The surface this nanobody covered in the models was a largely helical face of a GINS family DNA replication protein from the Nitrosopumilaceae, where greasy side chains lay among polar and acidic ones. The binding effects described here came from predictions based on computed structures, and none was measured.

The target had this sequence: MENIKELIEEINSRKPKDYEKMSIKEVSNELHKVMEFEQMIVKKIKLFEDDHQEPDLIKYAKMIYKKIIERETSLIQETYLKKIDSQYLNS

The starting nanobody, numbered sequentially rather than by an antibody scheme, was: QVQLVESGGGLVQAGGSLRLSCAASGFTVERFLMAWYRQAPGKEREWVAAIVGLGSPTKYADSVKGRFTISRDNAKNTVYLQMNSLKPEDTAVYYCYVLAAGHYWGQGTQVTVSA

In silico complex, binder last:
């Protein structure tokens, strides 16, 4: 079983992709991937809480994953909106 | 789990107005991109309007700009399409859409604009 420190490292290693270079289908699939990642994080944090792992690190992990997910989903949605308008106007 | 239920369609004379509602359950409308699409008989489904997340950037198809307004009420978990100055060309089934973990569609509501 992983521990909270390994989860924090996984969250912090995450980088946004260059969504501008993707097709609209690829961008929508990226949102699916971000939502799956969020679900996985939430489940692991709950397991580590129930296992009484380091409470301060749990609190930190909750803060950082929410910020990262919010930033990624916002970027993806703004890119999707840009592409739907461009596709409609240019095709 | 995700459900979108459209309402507010009907028959209206050209120049009239209608307000469509899309009641959502299984997710929070504030969090995700919501849109309206429409499909006239024998035509491809086309995008009409979209509203994105908190901060609420909106965009509209050129054919409806200045006449249609997309909005949402986060307390009611509902998205609206206010349609003014309706034309016979606006006759279609209107679909609510959300981009979340996947693509989700409502069942549609018929709008018919008579000359």
């Amino acid at each position: 079983m992983e521990n909270i420190k390994e989860l924090i490292e996984e969250i912090n290693s995450r980088k946004p992709k260059d969504y501008e270079k993707m097709s609209i289908k690829e961008v929508s699939n990226e949102l699916h991937k971000v939502m799956e990642f969020e679900q996985m994080i939430v489940k692991k944090i709950k397991l580590f809480e129930d296992d009484h792992q380091e409470p301060d690190l749990i609190k930190y992990a909750k803060m950082i994953y929410k910020k990262i997910i919010e930033r990624e989903t916002s970027l993806i949605q703004e890119t999707y909106l840009k592409k739907i308008d461009s596709q409609y106007l240019n095709s | 789990q995700v459900q979108l239920v459209e309402s507010g369609g009907g028959l209206v004379q050209a120049g009239g107005s209608l307000r469509l509602s899309c009641a959502a359950s299984g997710f929070t409308v504030e969090r995700f991109l919501m849109a309206w699409y429409r499909q006239a008989p024998g035509k491809e489904r086309e995008w009409v309007a979209a509203i994105v997340g908190l901060g609420s950037p909106t965009k509209y198809a050129d054919s409806v700009k200045g006449r249609f307004t997309i909005s949402r009420d986060n307390a009611k978990n509902t998205v609206y399409l206010q349609m003014n100055s309706l034309k016979p060309e606006d006759t279609a089934v209107y679909y609510c859409y959300v981009l979340a973990a996947g693509h989700y569609w409502g069942q549609g509501t018929q709008v018919t604009v008579s000359a």

At the outset, the binder's CDR1 reached from the target's Met35 and Glu38 across to Gln77, Tyr80 and Leu81. CDR2 lay over Gln77, Leu81 and Asp85, while CDR3 met Ser28, Leu31, His32, Met35 and Tyr80. The framework's Trp47 rested against target Ile84, Asp85 and Tyr88. Each variant was made from the best design up to that point, the working design, and was compared with it.

Swapping histidine 103 to phenylalanine in CDR3 gave a far poorer predicted binder. The histidine had formed a hydrogen bond with the target's Ser28, and the variant could not be placed reliably on the target. Phenylalanine keeps a flat ring but lacks the ring nitrogens, so the loss of polarity may have been the problem.

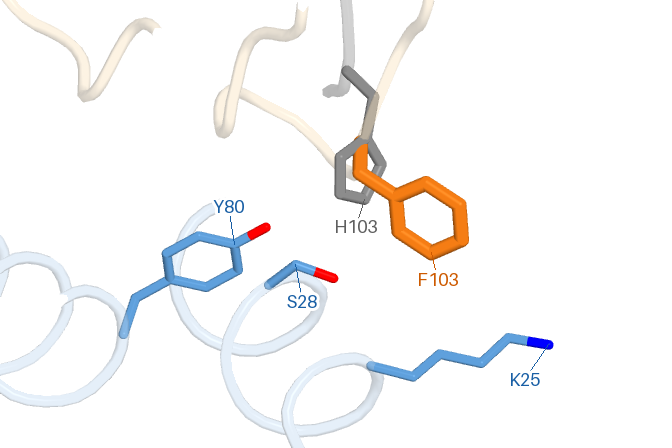
Histidine 103 to phenylalanine near target Lys25, Ser28 and Tyr80, with the old side chain gray, the new one orange and target residues blue. Dashes in these pictures mark polar contacts in a single prediction; the text counts only contacts that most of the models share.

With phenylalanine 32 to serine, in CDR1, predicted binding was much weaker. The aromatic ring had leaned on the target's Met35, whose flexible, sulfur-containing side chain suits such a partner. The variant's position was uncertain, but a small, polar serine probably could not provide the same cover.

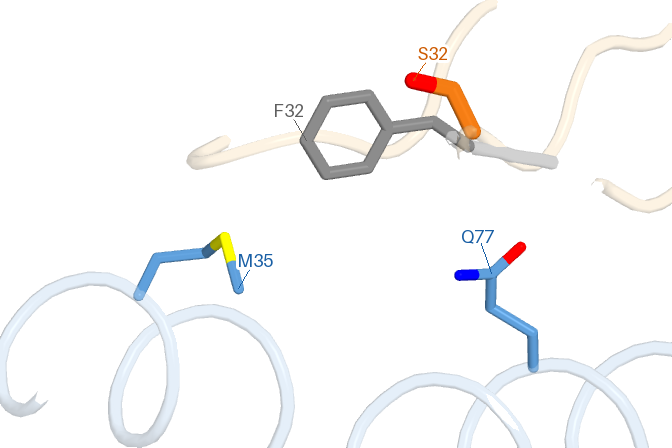
Phenylalanine 32 to serine, overlaid on the earlier design's pose, with target Met35 and Gln77.

Next door, arginine 31 to glutamine was computed to be strongly unfavorable. The arginine had lain against target Met35, made a salt bridge with Glu38 and bonded to Gln77 through its backbone. No dependable binding mode emerged for the variant. Glutamine is shorter and neutral, which suggested that the reach and charge toward Glu38 mattered.

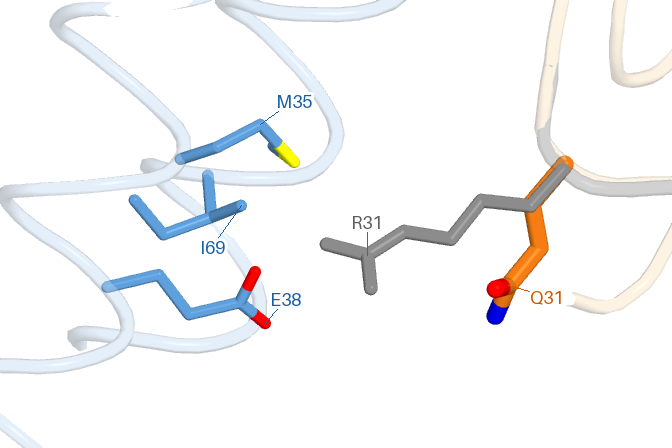
Arginine 31 to glutamine, overlaid on the earlier design's pose, with target Met35, Glu38 and Ile69.

In CDR2, valine 52 to leucine sent computed binding sharply down. Valine had nestled against the target's Gln77 and Leu81, whereas the leucine variant found no convincing fit. Leucine is longer and branches farther from the backbone, so it may have been too bulky for the space.

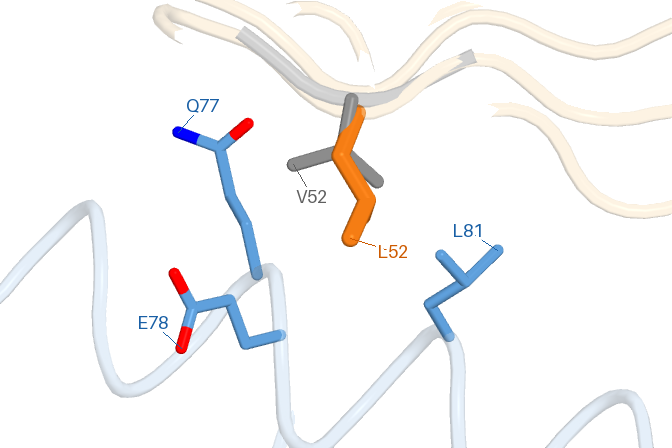
Valine 52 to leucine, overlaid on the earlier design's pose, with target Gln77, Glu78 and Leu81.

The modelled interface deteriorated badly with leucine 33 to methionine. This CDR1 leucine had sat against target Gln77, Tyr80 and Leu81, with a backbone hydrogen bond to Gln77, and the variant's placement was unreliable. Both residues are hydrophobic, so the compact, branched shape of leucine was probably what the site needed.

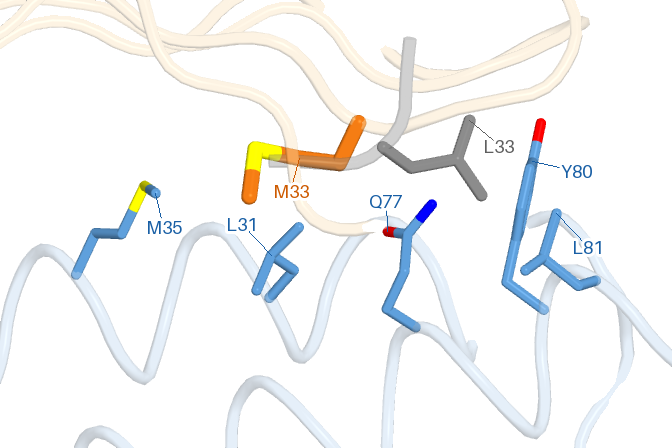
Leucine 33 to methionine, with target Leu31, Met35, Gln77, Tyr80 and Leu81.

With proline 57 to isoleucine, in CDR2, predicted binding was stronger. Proline had made no lasting contact, while isoleucine reached the target's Glu78. A glutamate has a hydrocarbon stem below its charged tip, and a nonpolar side chain can rest there. That contact, or release from proline's backbone constraint, could explain the gain. Ile57 entered the working design.

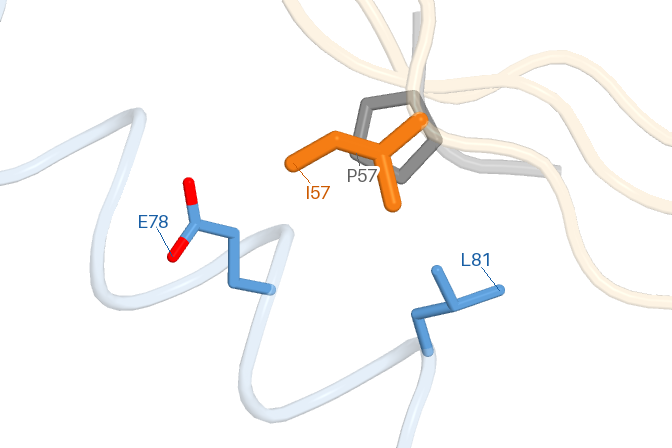
Proline 57 to isoleucine, with target Glu78 and Leu81.

Alanine 100 to glycine, in CDR3, made a much poorer predicted binder. The alanine had only grazed the target's Leu31, yet without it the complex could not be modelled with confidence. So small a contact hardly explained the result. Glycine may have loosened a loop whose neighboring residues had to stay in position.

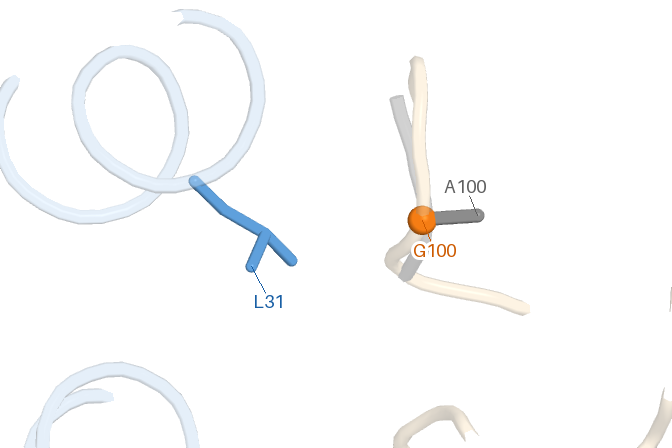
Alanine 100 to glycine, with target Leu31.

Computed binding fell steeply with leucine 99 to phenylalanine. This CDR3 leucine had fitted among the target's Ser28, Leu31 and Tyr80, bridging helical stretches far apart in sequence. The variant had no well-defined position on the target. A wide, rigid ring was presumably more than that recess could take.

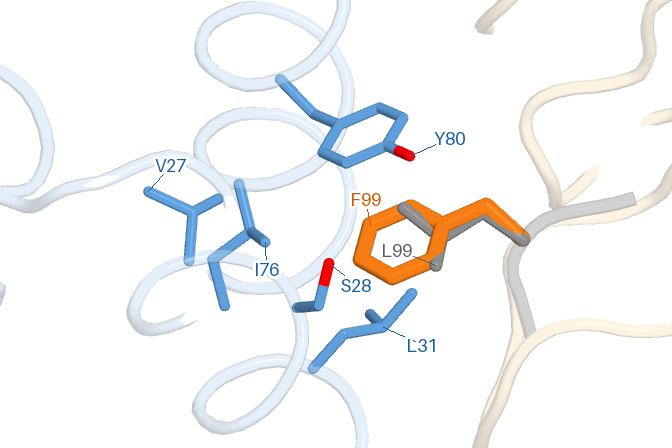
Leucine 99 to phenylalanine, with target Val27, Ser28, Leu31, Ile76 and Tyr80.

The modelled interface improved with glycine 55 to threonine, in CDR2. Glycine had kept no consistent contact, and threonine itself only brushed the target's Glu78. Its neighbors changed more: binder Gly53 gained a backbone hydrogen bond to target Gln77, and binder Leu54 settled against target Glu70. Threonine allows fewer backbone conformations than glycine, so it may have steadied the loop in a useful shape. The working design now carried Thr55 and Ile57.

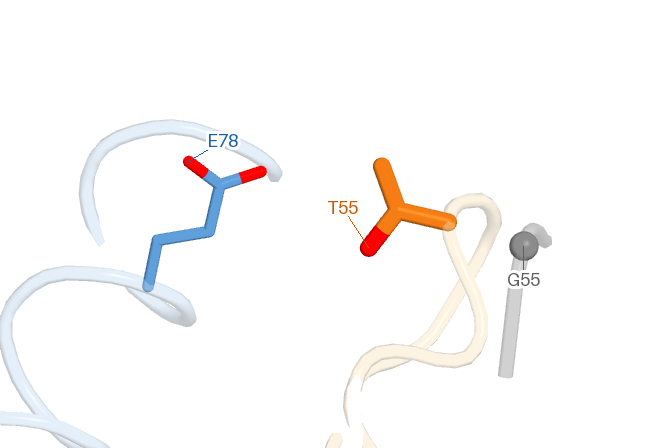
Glycine 55 to threonine, with target Glu78.

Leucine 54 to tyrosine left predicted binding about the same. The larger CDR2 side chain kept leucine's contact with target Glu70 and extended to Thr73, but across the interface the binder's His103 lost its hydrogen bond to Ser28. There was evidently room for a ring, with no net benefit, and the leucine stayed.

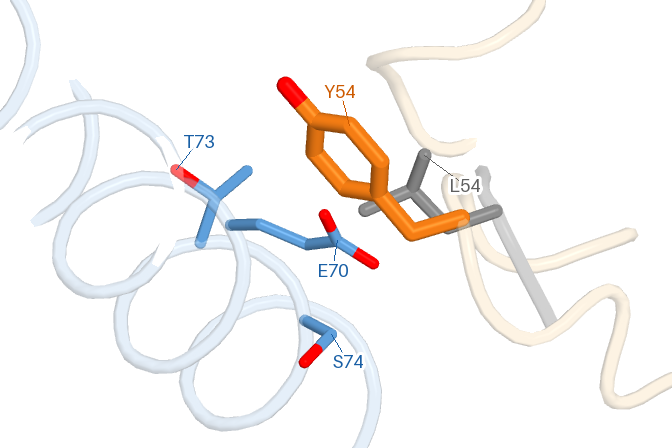
Leucine 54 to tyrosine, with target Glu70, Thr73 and Ser74.

At the base of CDR3, tyrosine 97 to leucine was computed to be unfavorable. The tyrosine had formed a hydrogen bond with the target's Tyr80, while leucine, shorter and without a hydroxyl, made no persistent contact. The binder's His103 switched its hydrogen bond from Ser28 to Tyr80, which apparently did not make up for the loss.

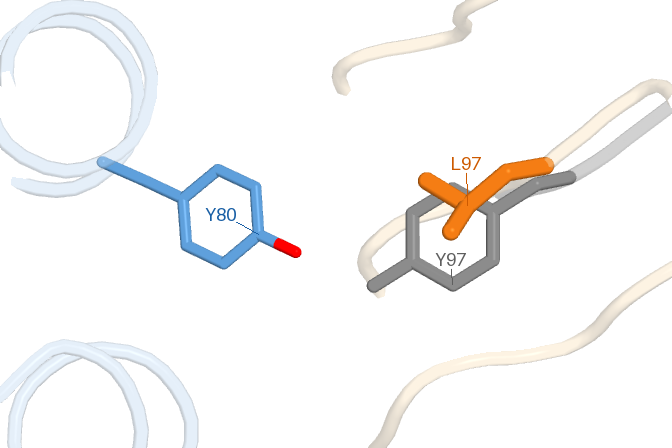
Tyrosine 97 to leucine, with target Tyr80.

Isoleucine 57 to methionine made little difference to computed binding. Methionine preserved the contact with target Glu78 and also touched Leu81. The position seemed to accept either nonpolar shape, and the added reach brought no clear advantage, so the working design kept isoleucine.

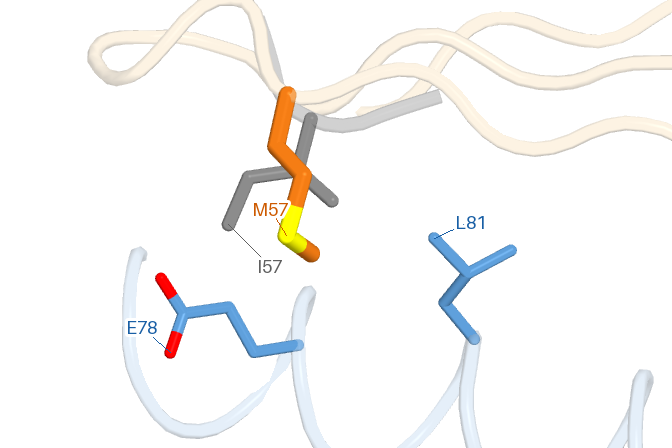
Isoleucine 57 to methionine, with target Glu78 and Leu81.

Predicted binding was far weaker with tyrosine 97 to arginine. In place of a complex with the tyrosine bonded to target Tyr80, there was no trustworthy arrangement at all. Arginine can donate hydrogen bonds, but its flexible, charged chain was probably a poor substitute for a hydroxyl held out on a rigid ring.

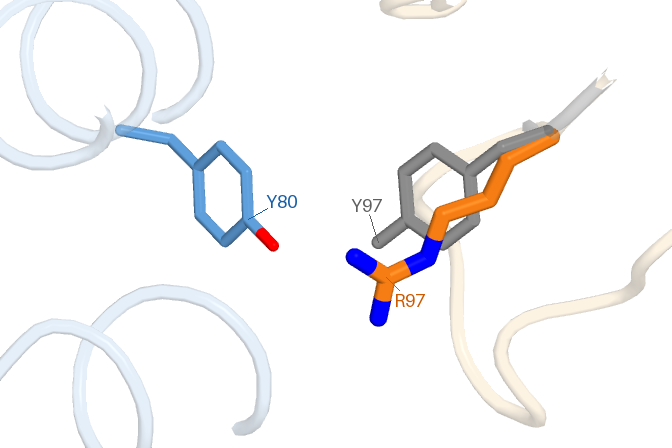
Tyrosine 97 to arginine, overlaid on the earlier design's pose, with target Tyr80.

Valine 52 to threonine produced a better predicted binder. By then the valine was touching target Gln77, Glu78 and Leu81, and threonine kept those contacts. Nearby, binder Thr55 gained a hydrogen bond to Glu78, although binder Leu33 lost its backbone bond to Gln77. Threonine has nearly the shape of valine, with a hydroxyl replacing a methyl. Together with the leucine result, this suggested a tight space whose polar rim welcomed a small polar group. Thr52 joined Thr55 and Ile57 in the working design.

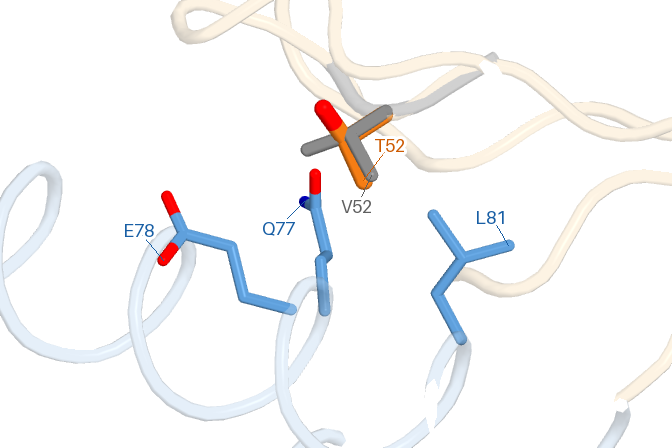
Valine 52 to threonine, with target Gln77, Glu78 and Leu81.

On this updated background, tyrosine 97 to arginine drove computed binding far down. The bond to target Tyr80 disappeared, and arginine found no regular partner. Binder Leu33 recovered its backbone bond to Gln77, but Thr52 and Thr55 both lost their hold on Glu78, and Ala101 lost its backbone bond to the target's His32. Such scattered changes suggested that the tyrosine helped seat the whole binder.

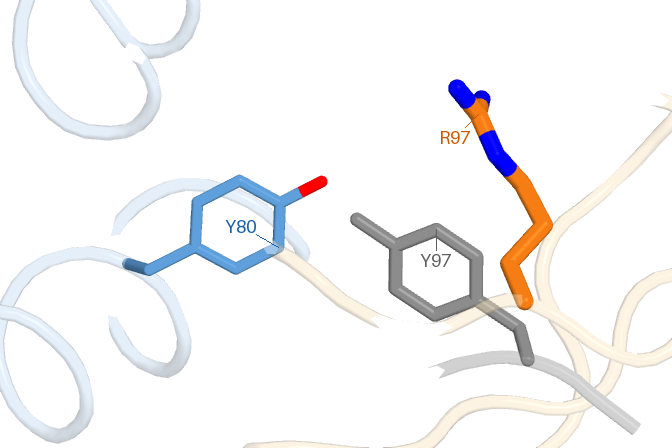
Tyrosine 97 to arginine, with target Tyr80.

Tyrosine 97 to glycine made the modelled interface deteriorate severely. With no side chain, the position lost its bond to target Tyr80 and formed nothing lasting instead. Binder His103 also let go of Ser28, while Leu33 regained its backbone bond to Gln77. Since leucine, arginine and glycine all fell short, the likely common cause was the missing tyrosine, though the variants did not separate its ring from its hydroxyl.

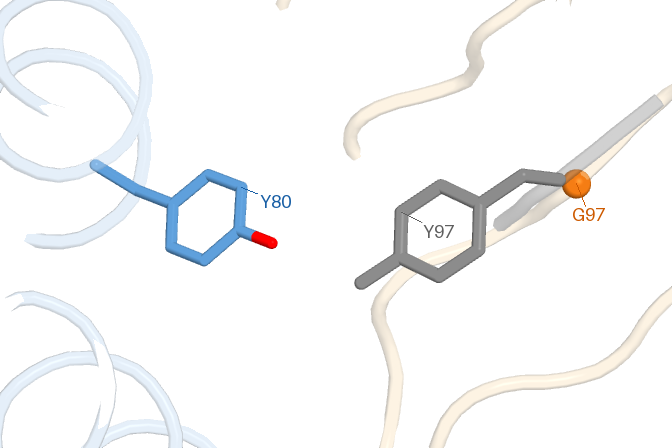
Tyrosine 97 to glycine, with target Tyr80.

With isoleucine 57 to valine, predicted binding was essentially unchanged. Isoleucine was now lying against both Glu78 and Leu81 of the target, and the smaller valine did likewise, while binder Leu33 regained its backbone bond to Gln77. As with methionine, the exact nonpolar shape seemed to matter little. Isoleucine was retained.

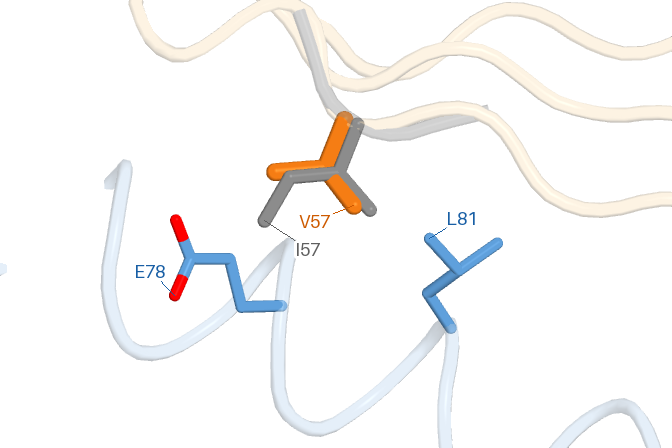
Isoleucine 57 to valine, with target Glu78 and Leu81.

Alanine 100 to methionine was computed to be roughly neutral. Alanine had made glancing contact with target Leu31 and His32, whereas methionine lay against Met35. Binder Lys59 gained hydrogen bonds to the backbone of target Leu81 and Lys82, and Ala101 pressed against His32, but His103 lost its bond to Ser28. Given the glycine result, having a side chain here seemed more important than its size. The swap was not kept.

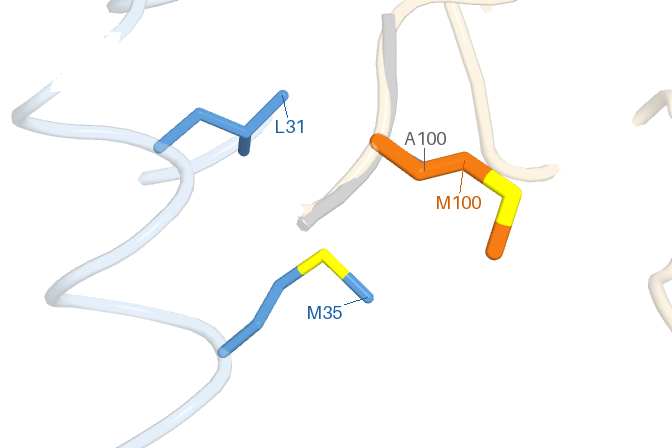
Alanine 100 to methionine, with target Leu31 and Met35.

Computed binding held about level with threonine 58 to valine, in CDR2. Threonine had only skimmed the target's Leu81, and valine made no sustained contact, although the binder's Trp47 gained a backbone hydrogen bond to target Tyr88. The side chain probably contributed little to the interface, and the threonine remained.

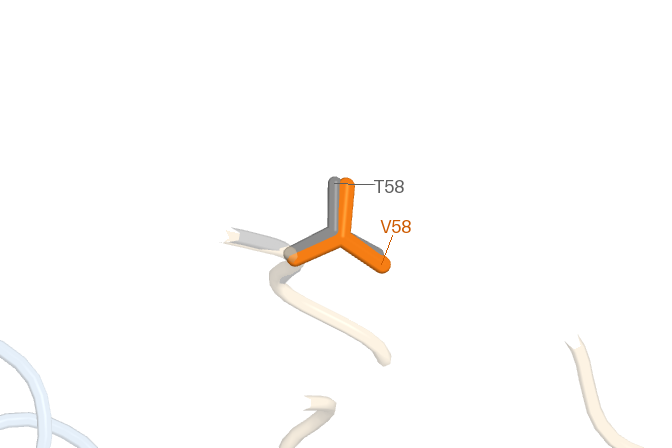
Threonine 58 to valine, with no target residue near enough to be drawn.

The best design overall carried proline 57 to isoleucine, glycine 55 to threonine and valine 52 to threonine, all in CDR2. It was a far better predicted binder than the starting nanobody, and its interface was modelled with confidence.

Its sequence was: QVQLVESGGGLVQAGGSLRLSCAASGFTVERFLMAWYRQAPGKEREWVAAITGLTSITKYADSVKGRFTISRDNAKNTVYLQMNSLKPEDTAVYYCYVLAAGHYWGQGTQVTVSA

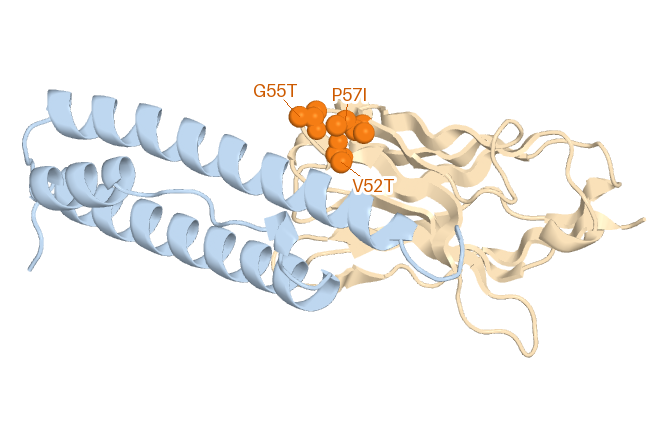
The whole final complex, with the target pale blue, the binder pale orange and side chains that differ from the start shown as orange spheres.

What the predictions favored on this target was closely fitted hydrophobic packing bordered by specific polar contacts. In the binder, that meant leucines at 33 and 99 against the target's Leu31, Tyr80 and Leu81, and an aromatic Phe32 over Met35. Around them, the models preferred a long, positive Arg31 for Glu38, Tyr97 for Tyr80 and a polar His103 for Ser28. Binder Lys59 also paired with target Asp85, Trp47 covered Ile84, and Ala101 met His32 and Met35, but those positions were never varied.

The predicted gains came where CDR2 faced the target's Glu70, Gln77, Glu78 and Leu81. There the models favored a small, branched threonine at 52, threonine over glycine at 55, and a nonpolar residue at 57, where isoleucine, methionine and valine served about equally. Extra bulk at 54 or 100 was tolerated without reward. The predictions argued against larger side chains at 52 or 99, methionine at 33, glycine at 100, and giving up the charge at 31, the ring at 32, the tyrosine at 97 or the polarity at 103.